# Interface edits in a minibinder against molybdopterin-guanine dinucleotide biosynthesis protein B

A loop phenylalanine, set between a histidine and a proline, marked the binding site on the target, molybdopterin-guanine dinucleotide biosynthesis protein B from Archaeoglobi. A 69-residue minibinder met this loop and the surrounding surface with its second and third helices and the loop joining them. All structures and binding effects reported here were computed, and none was measured.

Target sequence: MIILSIVGSSGSGKTTLIEKLVPELAKMGYRVAVVKHAHKGFEVDVKGKDSQRIFDAGADVAVVSEEKVAIFRRISLQDILKLFQDYDIVLLEGFSKLHFPKIALDNREYENVVFRYNGNFEDVLSFITSLLKSDSRGKT

Starting binder sequence: MTAEEKMEALIRDMERQAEKRGTKSAKEKLEIVKKLMESIVKDDDDSFDKLLYLEQAFQIFQVKLAREQ

The two are predicted to dock like this:
């Protein structure tokens, strides 16, 4: 499992880059997960209003539809990464203060920047896929 | 082996590869990945598979070195 943080200031294009990467990696047969850092609290969608109230009351909550499930739990990033351990790659949107290797979308200083993205999508995609090919050498 | 022992072995290997290239760019990539490996080892969350992430960091060095311009 490869973990990379996508970092940059608000409006730098983090979500847009992830939205482009996911379908390309999926076409190559990789399982992709995304974890977003909501350091000012989490965004509650309108469907989740009752779910949020029940969660605040102290329960774990699952919201189930035909298309997807949302789960509210009091767990850590490490627990989430363990949940995704069988995925080929986990993209972190944010978490810029953690020690994970980072793709930076601006010129600001971050710890452990391994790639600076400046709009060349094919270049960053090639970097990521080269890492995935190296990691999967024991997988045939 | 410990995470520290694995990190030191990987650093020695990366140092040999960077010296063989002999470029400023290779030495810069070496320093980036050394710092990344040190951050992995210093993380006090023991639920972390540090040995696995050290291998990922080494793969990052190899990929960056192969892409050298």
């Amino acid at each position: 499992m490869i973990i990379l943080s996508i970092v940059g200031s608000s409006g730098s294009g983090k979500t847009t880059l992830i939205e482009k990467l996911v379908p390309e990696l999926a076409k190559m047969g990789y399982r992709v997960a995304v974890v977003k850092h909501a350091h000012k609290g989490f965004e509650v969608d309108v469907k989740g209003k009752d779910s949020q109230r029940i969660f605040d009351a102290g329960a774990d909550v699952a919201v189930v539809s035909e298309e997807k499930v949302a789960i509210f739990r009091r767990i850590s990033l490490q627990d989430i990464l363990k949940l995704f351990q069988d995925y080929d790659i986990v993209l972190l949107e944010g978490f810029s203060k953690l020690h994970f290797p980072k793709i930076a979308l601006d010129n600001r200083e971050y710890e452990n920047v391994v790639f600076r993205y400046n709009g060349n999508f094919e270049d960053v995609l090639s970097f990521i896929t080269s890492l995935l090919k190296s990691d999967s050498r024991g997988k045939t | 082996m410990t995470a520290e022992e694995k990190m030191e072995a990987l650093i020695r290997d990366m140092e040999r590869q960077a010296e063989k290239r002999g470029t400023k760019s290779a030495k810069e990539k070496l320093e980036i990945v050394k710092k990344l490996m040190e951050s992995i080892v210093k993380d006090d969350d023991d639920s972390f598979d540090k040995l696995l992430y050290l291998e990922q960091a080494f793969q990052i060095f190899q990929v960056k070195l192969a892409r050298e311009q």

Each round applied edits to the template, meaning the best binder design up to that point.

## Round 1: F48W+Q56I

With F48W+Q56I introduced, the binder's predicted affinity fell sharply. In the binder loop, F48 had rested against target F100, and W48 also reached target L77, Q78 and L81. On helix 3, I56 lay against target I2, as Q56 had. These contacts did not explain the loss, and neither edit was kept.

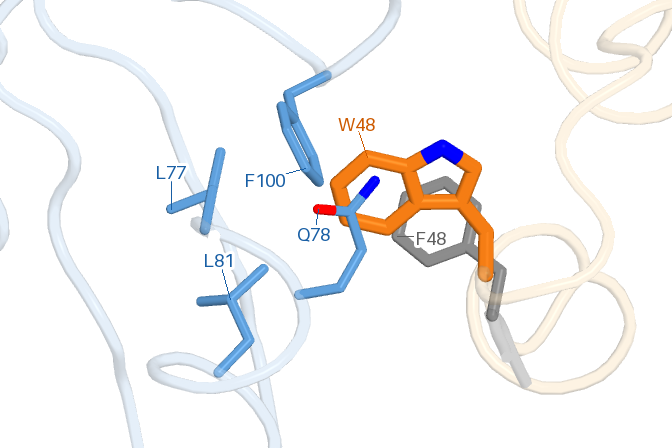
F48W beside target L77, Q78, L81 and F100, with the old side chain in gray, the new one in orange and target residues in blue. Each close-up shows one of several predicted models, with close polar atoms joined by dashes; a bond that most other predictions lack is treated as absent in the text.

## Round 2: V63A+R67S

Compared with the template, the binder carrying V63A+R67S showed a large loss of predicted affinity. On helix 3, V63 had nestled against target F127, S130 and L131, which alanine only grazed. R67 had formed a salt bridge with target D123, hydrogen-bonded to its backbone and to S126, and leaned on F127, whereas serine made no lasting contact. Shortening both side chains probably left this end of the helix poorly anchored.

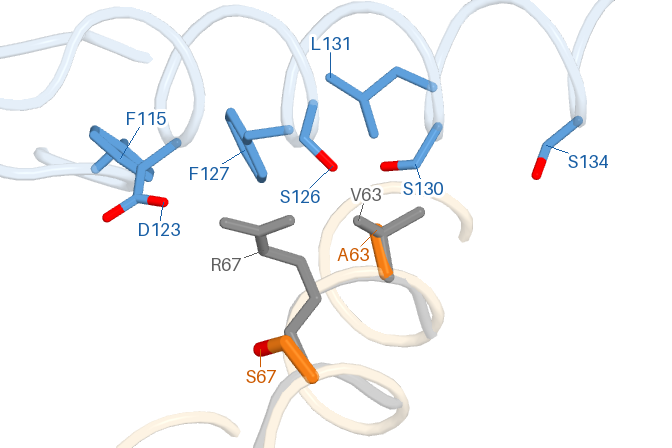
V63A+R67S with target D123, S126, F127, S130 and L131.

## Round 3: L36F

With L36F, the binder was expected to bind far less avidly. L36, on helix 2, had fitted against target P101 and N112, with its backbone hydrogen-bonded to N112. The variant could not be placed reliably on the target, suggesting that a rigid aromatic ring did not suit the space leucine occupied.

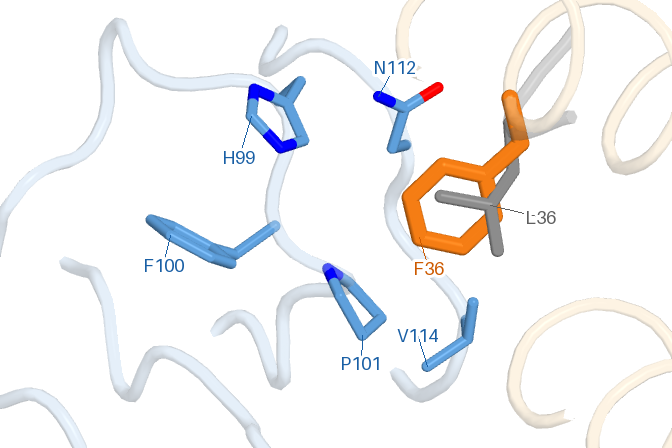
L36F among target H99, F100, P101, N112 and V114.

## Round 4: S39T

S39T lowered the computed affinity. On helix 2, threonine preserved the serine's hydrogen bond to target N112 and added contact with target E111. The contacts offered no clear cause, although threonine's branched side chain is generally less favorable in a helix.

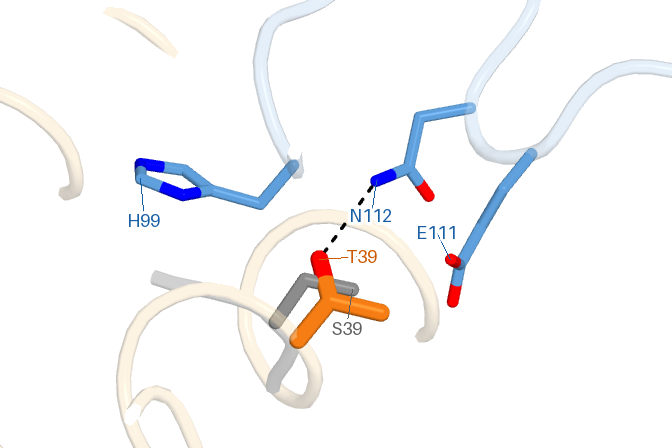
S39T near target H99, E111 and N112.

## Round 5: Y53L+I60M

Relative to the template, Y53L+I60M brought a large loss of predicted affinity. On helix 3, Y53 had touched target I3, and I60 had sat in a hydrophobic patch formed by target P101, V114 and L131. No dependable binding arrangement emerged for the variant. Disrupted nonpolar packing was a plausible cause, but this round could not separate the edits.

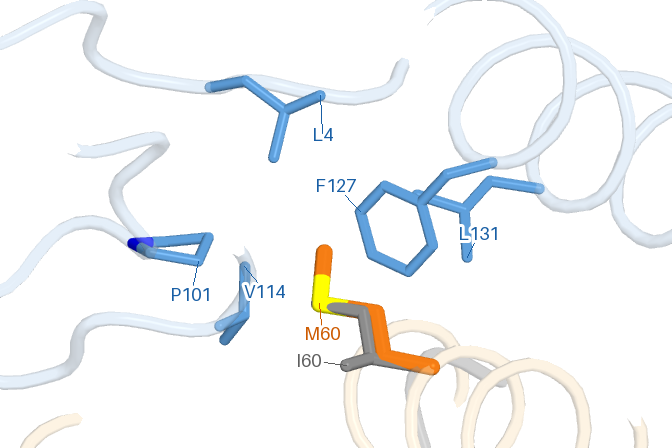
I60M with target L4, P101, V114, F127 and L131.

## Round 6: Q59F+V63H

With Q59F+V63H, the binder was predicted to bind less tightly. On helix 3, F59 retained the glutamine's contacts with target S134 and D135 and added I2 and L131. H63 hydrogen-bonded to target S130 but lost the valine's contact with F127.

The binder also shifted: L36 left target P101, and L36 and S39 gave up their hydrogen bonds to target N112 while meeting E111. The bulkier pair may have gained local contacts at the expense of the fit of helix 2.

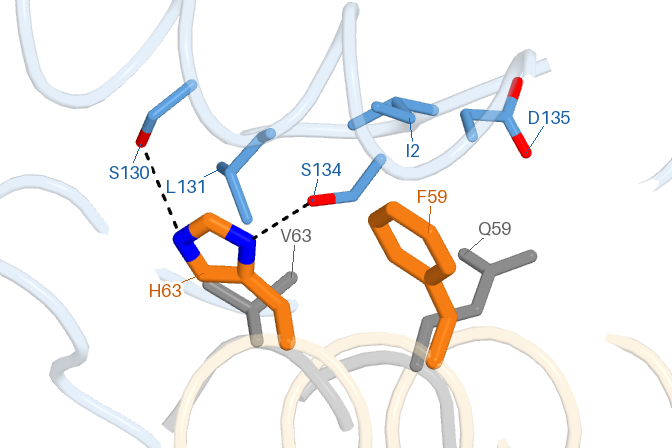
Q59F+V63H with target I2, S130, L131, S134 and D135, the old binder superimposed on the new pose.

## Round 7: L36P+R67W

With L36P+R67W introduced, modelled affinity dropped steeply, and the binder's position on the target became uncertain. Proline tends to distort helices and may have disturbed helix 2 where L36 had met target P101 and N112. Tryptophan, being uncharged, could not reproduce the salt bridge from R67 to target D123. Either edit could have been responsible.

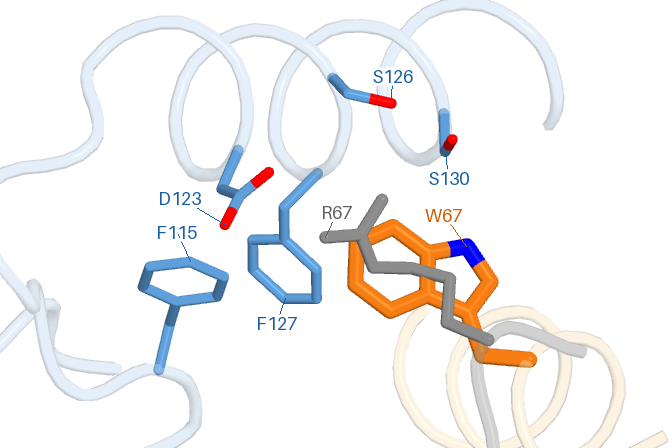
R67W beside target F115, D123, S126, F127 and S130.

## Round 8: L36M+V63D

The binder carrying L36M+V63D showed far lower predicted affinity than the template and yielded no trustworthy complex. Aspartate put a charge where V63 had met the nonpolar target residues F127 and L131, and burying such a charge is usually costly. Methionine may also have fitted target P101 and N112 less well than L36 had.

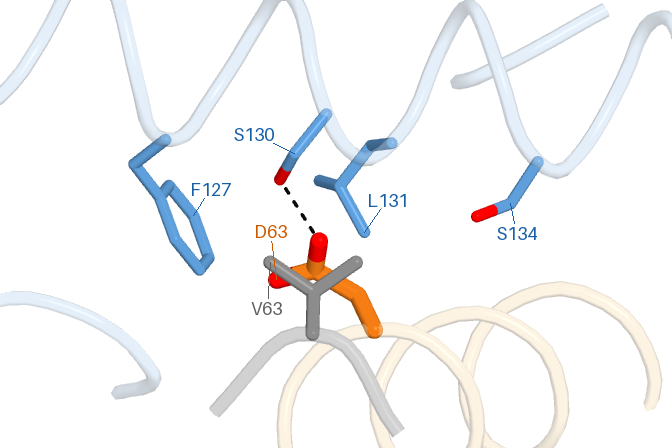
V63D with target F127, S130, L131 and S134.

## Round 9: S39T+R67F

With S39T+R67F, the binder was expected to bind much more weakly. T39 again touched target E111 and hydrogen-bonded to N112, but the backbone bond from binder L36 to N112 disappeared. F67 lay against target F127 and S130 without the arginine's polar links to D123 and S126. The loss exceeded that of S39T alone, suggesting that aromatic packing was no substitute for arginine. The starting design remained the template.

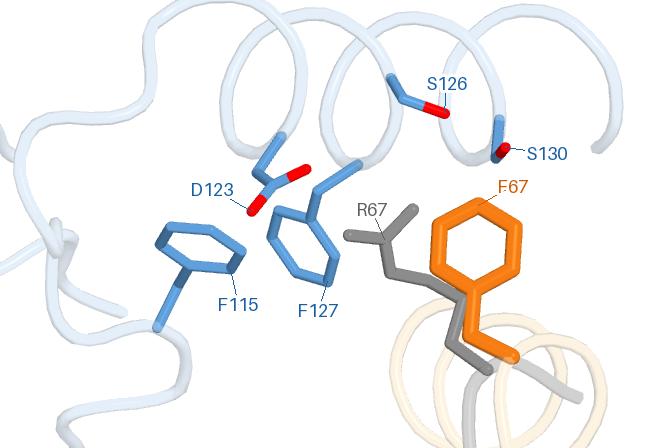
R67F near target F115, D123, S126, F127 and S130.

## Round 10: Q56N+K64M

With Q56N+K64M introduced on helix 3, predicted affinity rose. The shorter N56 stayed against target I2 and gained a hydrogen bond to the backbone of target M1. M64 gave up the lysine's hydrogen bond to the backbone of target V114 and only brushed V114 and F127. Elsewhere, binder Q59 gained a hydrogen bond to target D135, and R67 lost its bond to the backbone of target D123.

The shorter amide may have been better placed for the target's N-terminus, although neither edit was tested alone. Both entered the template.

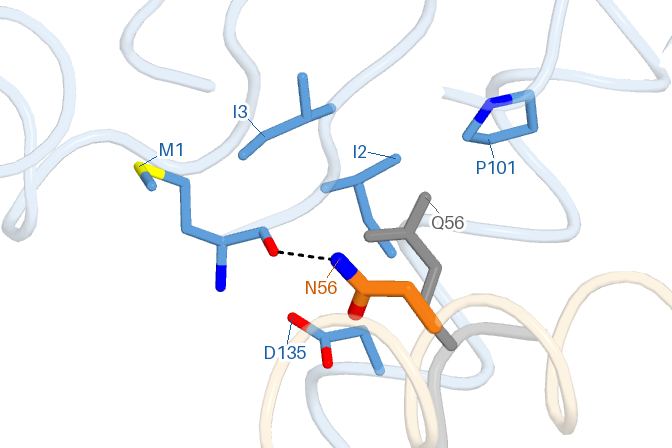
Q56N with target M1, I2, I3, P101 and D135.

## Round 11: L52F

Against the new template, the binder carrying L52F showed a loss of computed affinity. L52, on helix 3, had scarcely reached target M1. Phenylalanine made fuller contact there, but binder Q59 stopped packing against target D135. The ring may have disturbed the neighboring fit, and it was not kept.

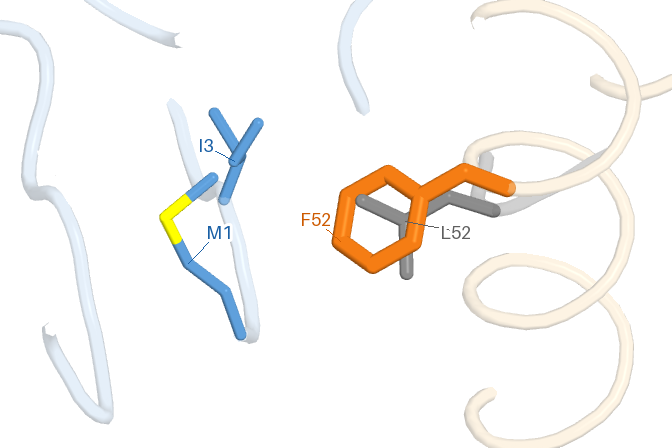
L52F beside target M1 and I3.

## Round 12: F48W+E55R

With F48W+E55R, the binder was predicted to bind more avidly. F48 had no persistent contact in this template, whereas W48 extended from the binder loop across target L77, Q78, H99 and F100. On helix 3, E55 had rested against target K139, and R55 instead formed a salt bridge with target D135.

Both the broad indole ring and the charge pairing could have helped, and both edits were carried forward. The contrast with round 1 suggested that the earlier loss arose from Q56I or depended on the surrounding sequence.

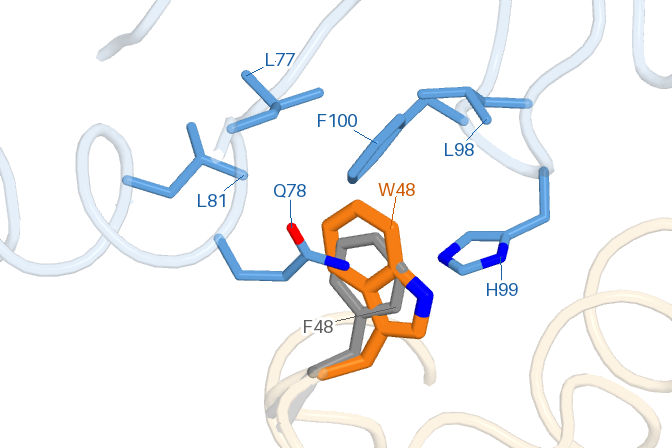
F48W among target L77, Q78, L81, L98, H99 and F100.

## Round 13: L52N+A66E

With L52N+A66E introduced on helix 3, predicted affinity held about steady. N52 replaced the leucine's faint contact with target M1 by a hydrogen bond to its backbone, while position 66 engaged the target with neither side chain. The new bond may only have repaid the cost of removing water from the amide. The template was unchanged.

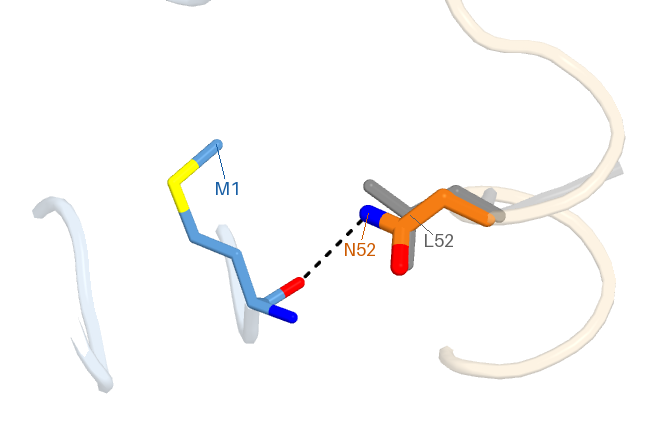
L52N next to target M1.

## Round 14: F58Y+Q59N

Compared with the template, the binder carrying F58Y+Q59N showed essentially no change in modelled affinity. Neither ring at position 58 of helix 3 made sustained contact. N59 lost the glutamine's hydrogen bond and packing with target D135 and settled against S134, implying that this hydrogen bond contributed little on balance. Neither edit was retained.

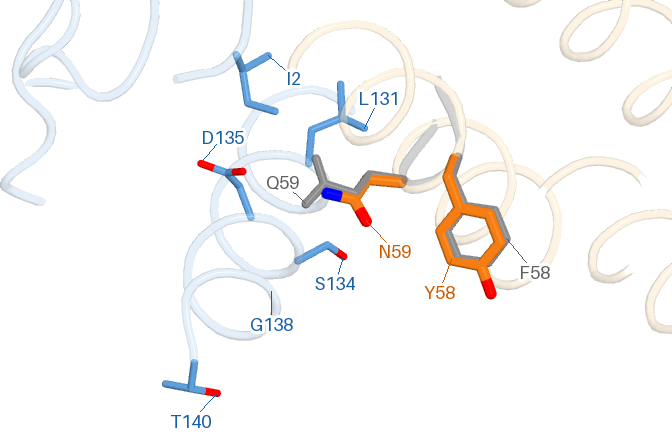
F58Y+Q59N with target I2, L131, S134, D135, G138 and T140.

## Round 15: Q59I

With Q59I, the binder was expected to bind more tightly. Isoleucine gave up the glutamine's hydrogen bond to target D135 but packed against L131, S134 and D135, and binder R55 gained a hydrogen bond to the D135 backbone. A compact nonpolar side chain probably extended the hydrophobic surface that binder I60 and V63 presented to target L131. Q59I joined the template.

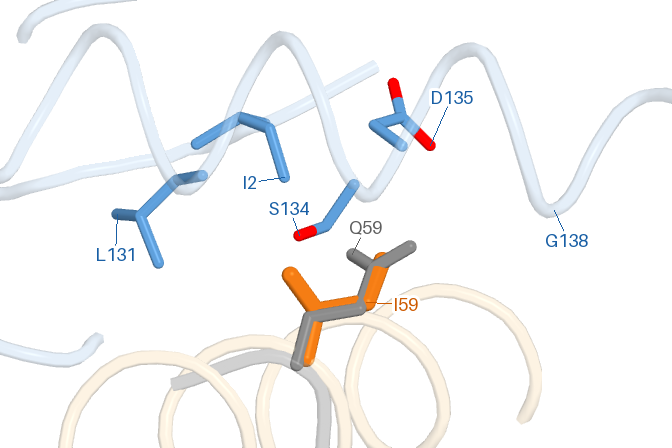
Q59I beside target I2, L131, S134, D135 and G138.

## Round 16: Y53L

Y53L left predicted affinity about where it was. On helix 3, leucine kept the tyrosine's contacts with target H99 and F100 but not I3. Binder L36 also lost its backbone hydrogen bond to target N112, and I59 lost contact with target S134. The tyrosine ring thus appeared dispensable, pointing to I60M as the likelier cause of the loss in round 5, albeit on a different template. Y53 was retained.

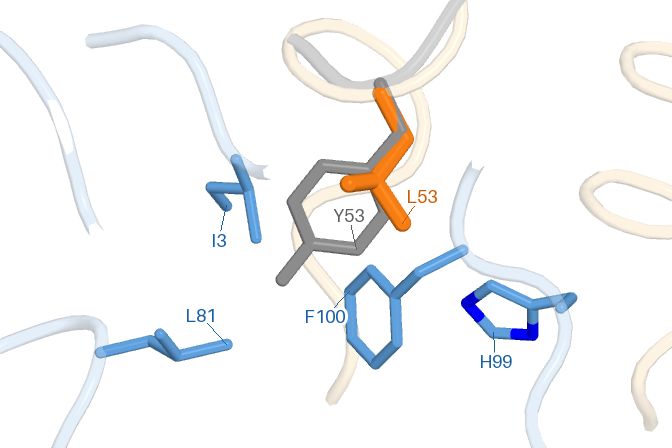
Y53L with target I3, L81, H99 and F100.

## Round 17: D49L+L52N

The binder carrying D49L+L52N showed lower predicted affinity than the template. D49, in the binder loop, had made no stable contact, whereas L49 lay against target Q78 and K82. N52 again bonded to the backbone of target M1.

The loop's contacts rearranged: binder D45 and D46 gained interactions with target Q78, and D45 with H99, while S47 and W48 lost packing against Q78, and W48 against L77. Because L52N had been tolerated in round 13, disturbance of the loop by D49L seemed the more probable cause. The pair was dropped.

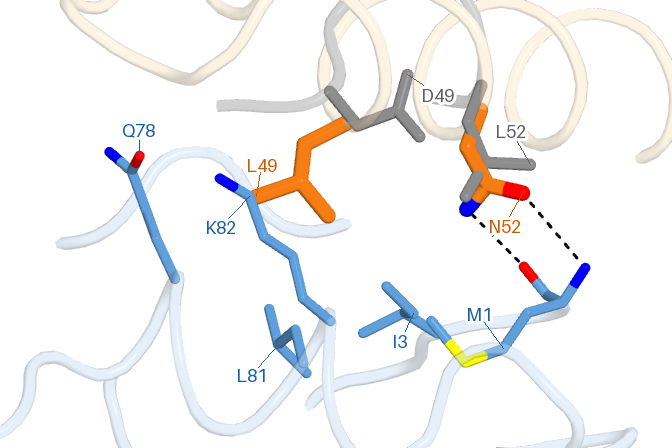
D49L+L52N near target M1, I3, Q78, L81 and K82.

## Round 18: I32K+L52V

With I32K+L52V, the binder was predicted to bind less avidly. On helix 2, I32 had skimmed target V113 and V114, and K32 hydrogen-bonded to the V113 backbone. V52, like leucine, hardly met target M1. Binder L36 lost its backbone bond to target N112, but that had happened without penalty in round 16, so the contacts left the decline unexplained. Neither edit was kept.

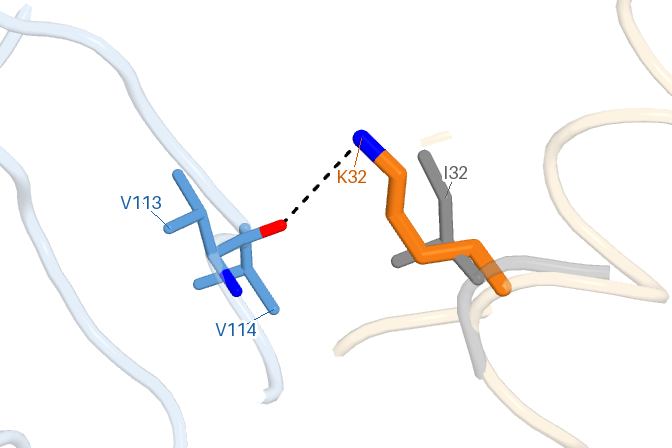
I32K beside target V113 and V114.

## The combined design: F48W+E55R+Q56N+Q59I+K64M

The best design overall was the template from round 15. It was predicted to bind far more strongly than the starting binder, and its interface was modelled with confidence.

Final binder sequence: MTAEEKMEALIRDMERQAEKRGTKSAKEKLEIVKKLMESIVKDDDDSWDKLLYLRNAFIIFQVMLAREQ

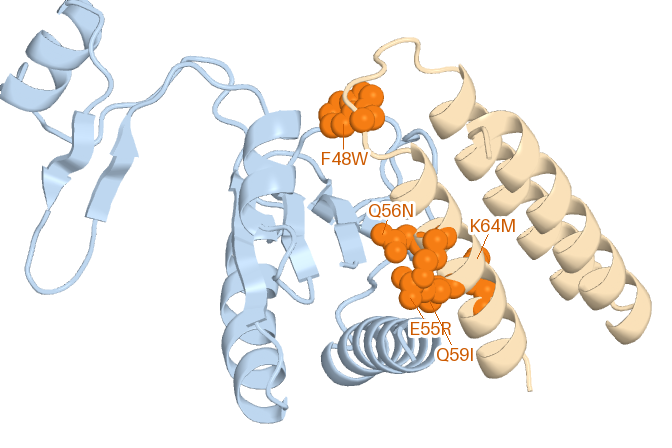
The whole final complex, with the target in pale blue, the binder in pale orange and side chains that differ from the start as orange spheres.

## What the predictions favored

The predictions favored a helix 3 face of medium-sized nonpolar side chains, I59, I60 and V63, gathered around target L131 and reaching P101, V114 and F127. Arginines flanked this face, with binder R55 pairing with target D135 and R67 with target D123. The preferred design also placed a short amide, N56, at the backbone of target M1 and a broad ring, W48, between target L77 and F100, although these, like R55 and M64, were tested only in paired edits. On helix 2, leucine at 36 and serine at 39 best suited the region of target N112.

The predictions argued against aromatic rings at binder positions 36 and 52 and threonine at 39. Every variant replacing I60, V63 or R67 also lost predicted affinity, as did the one with leucine at 49, though each carried a second edit. Positions 53, 58 and 66 appeared more tolerant. Added contacts alone were a poor guide, since several variants gained them locally while losing predicted affinity overall.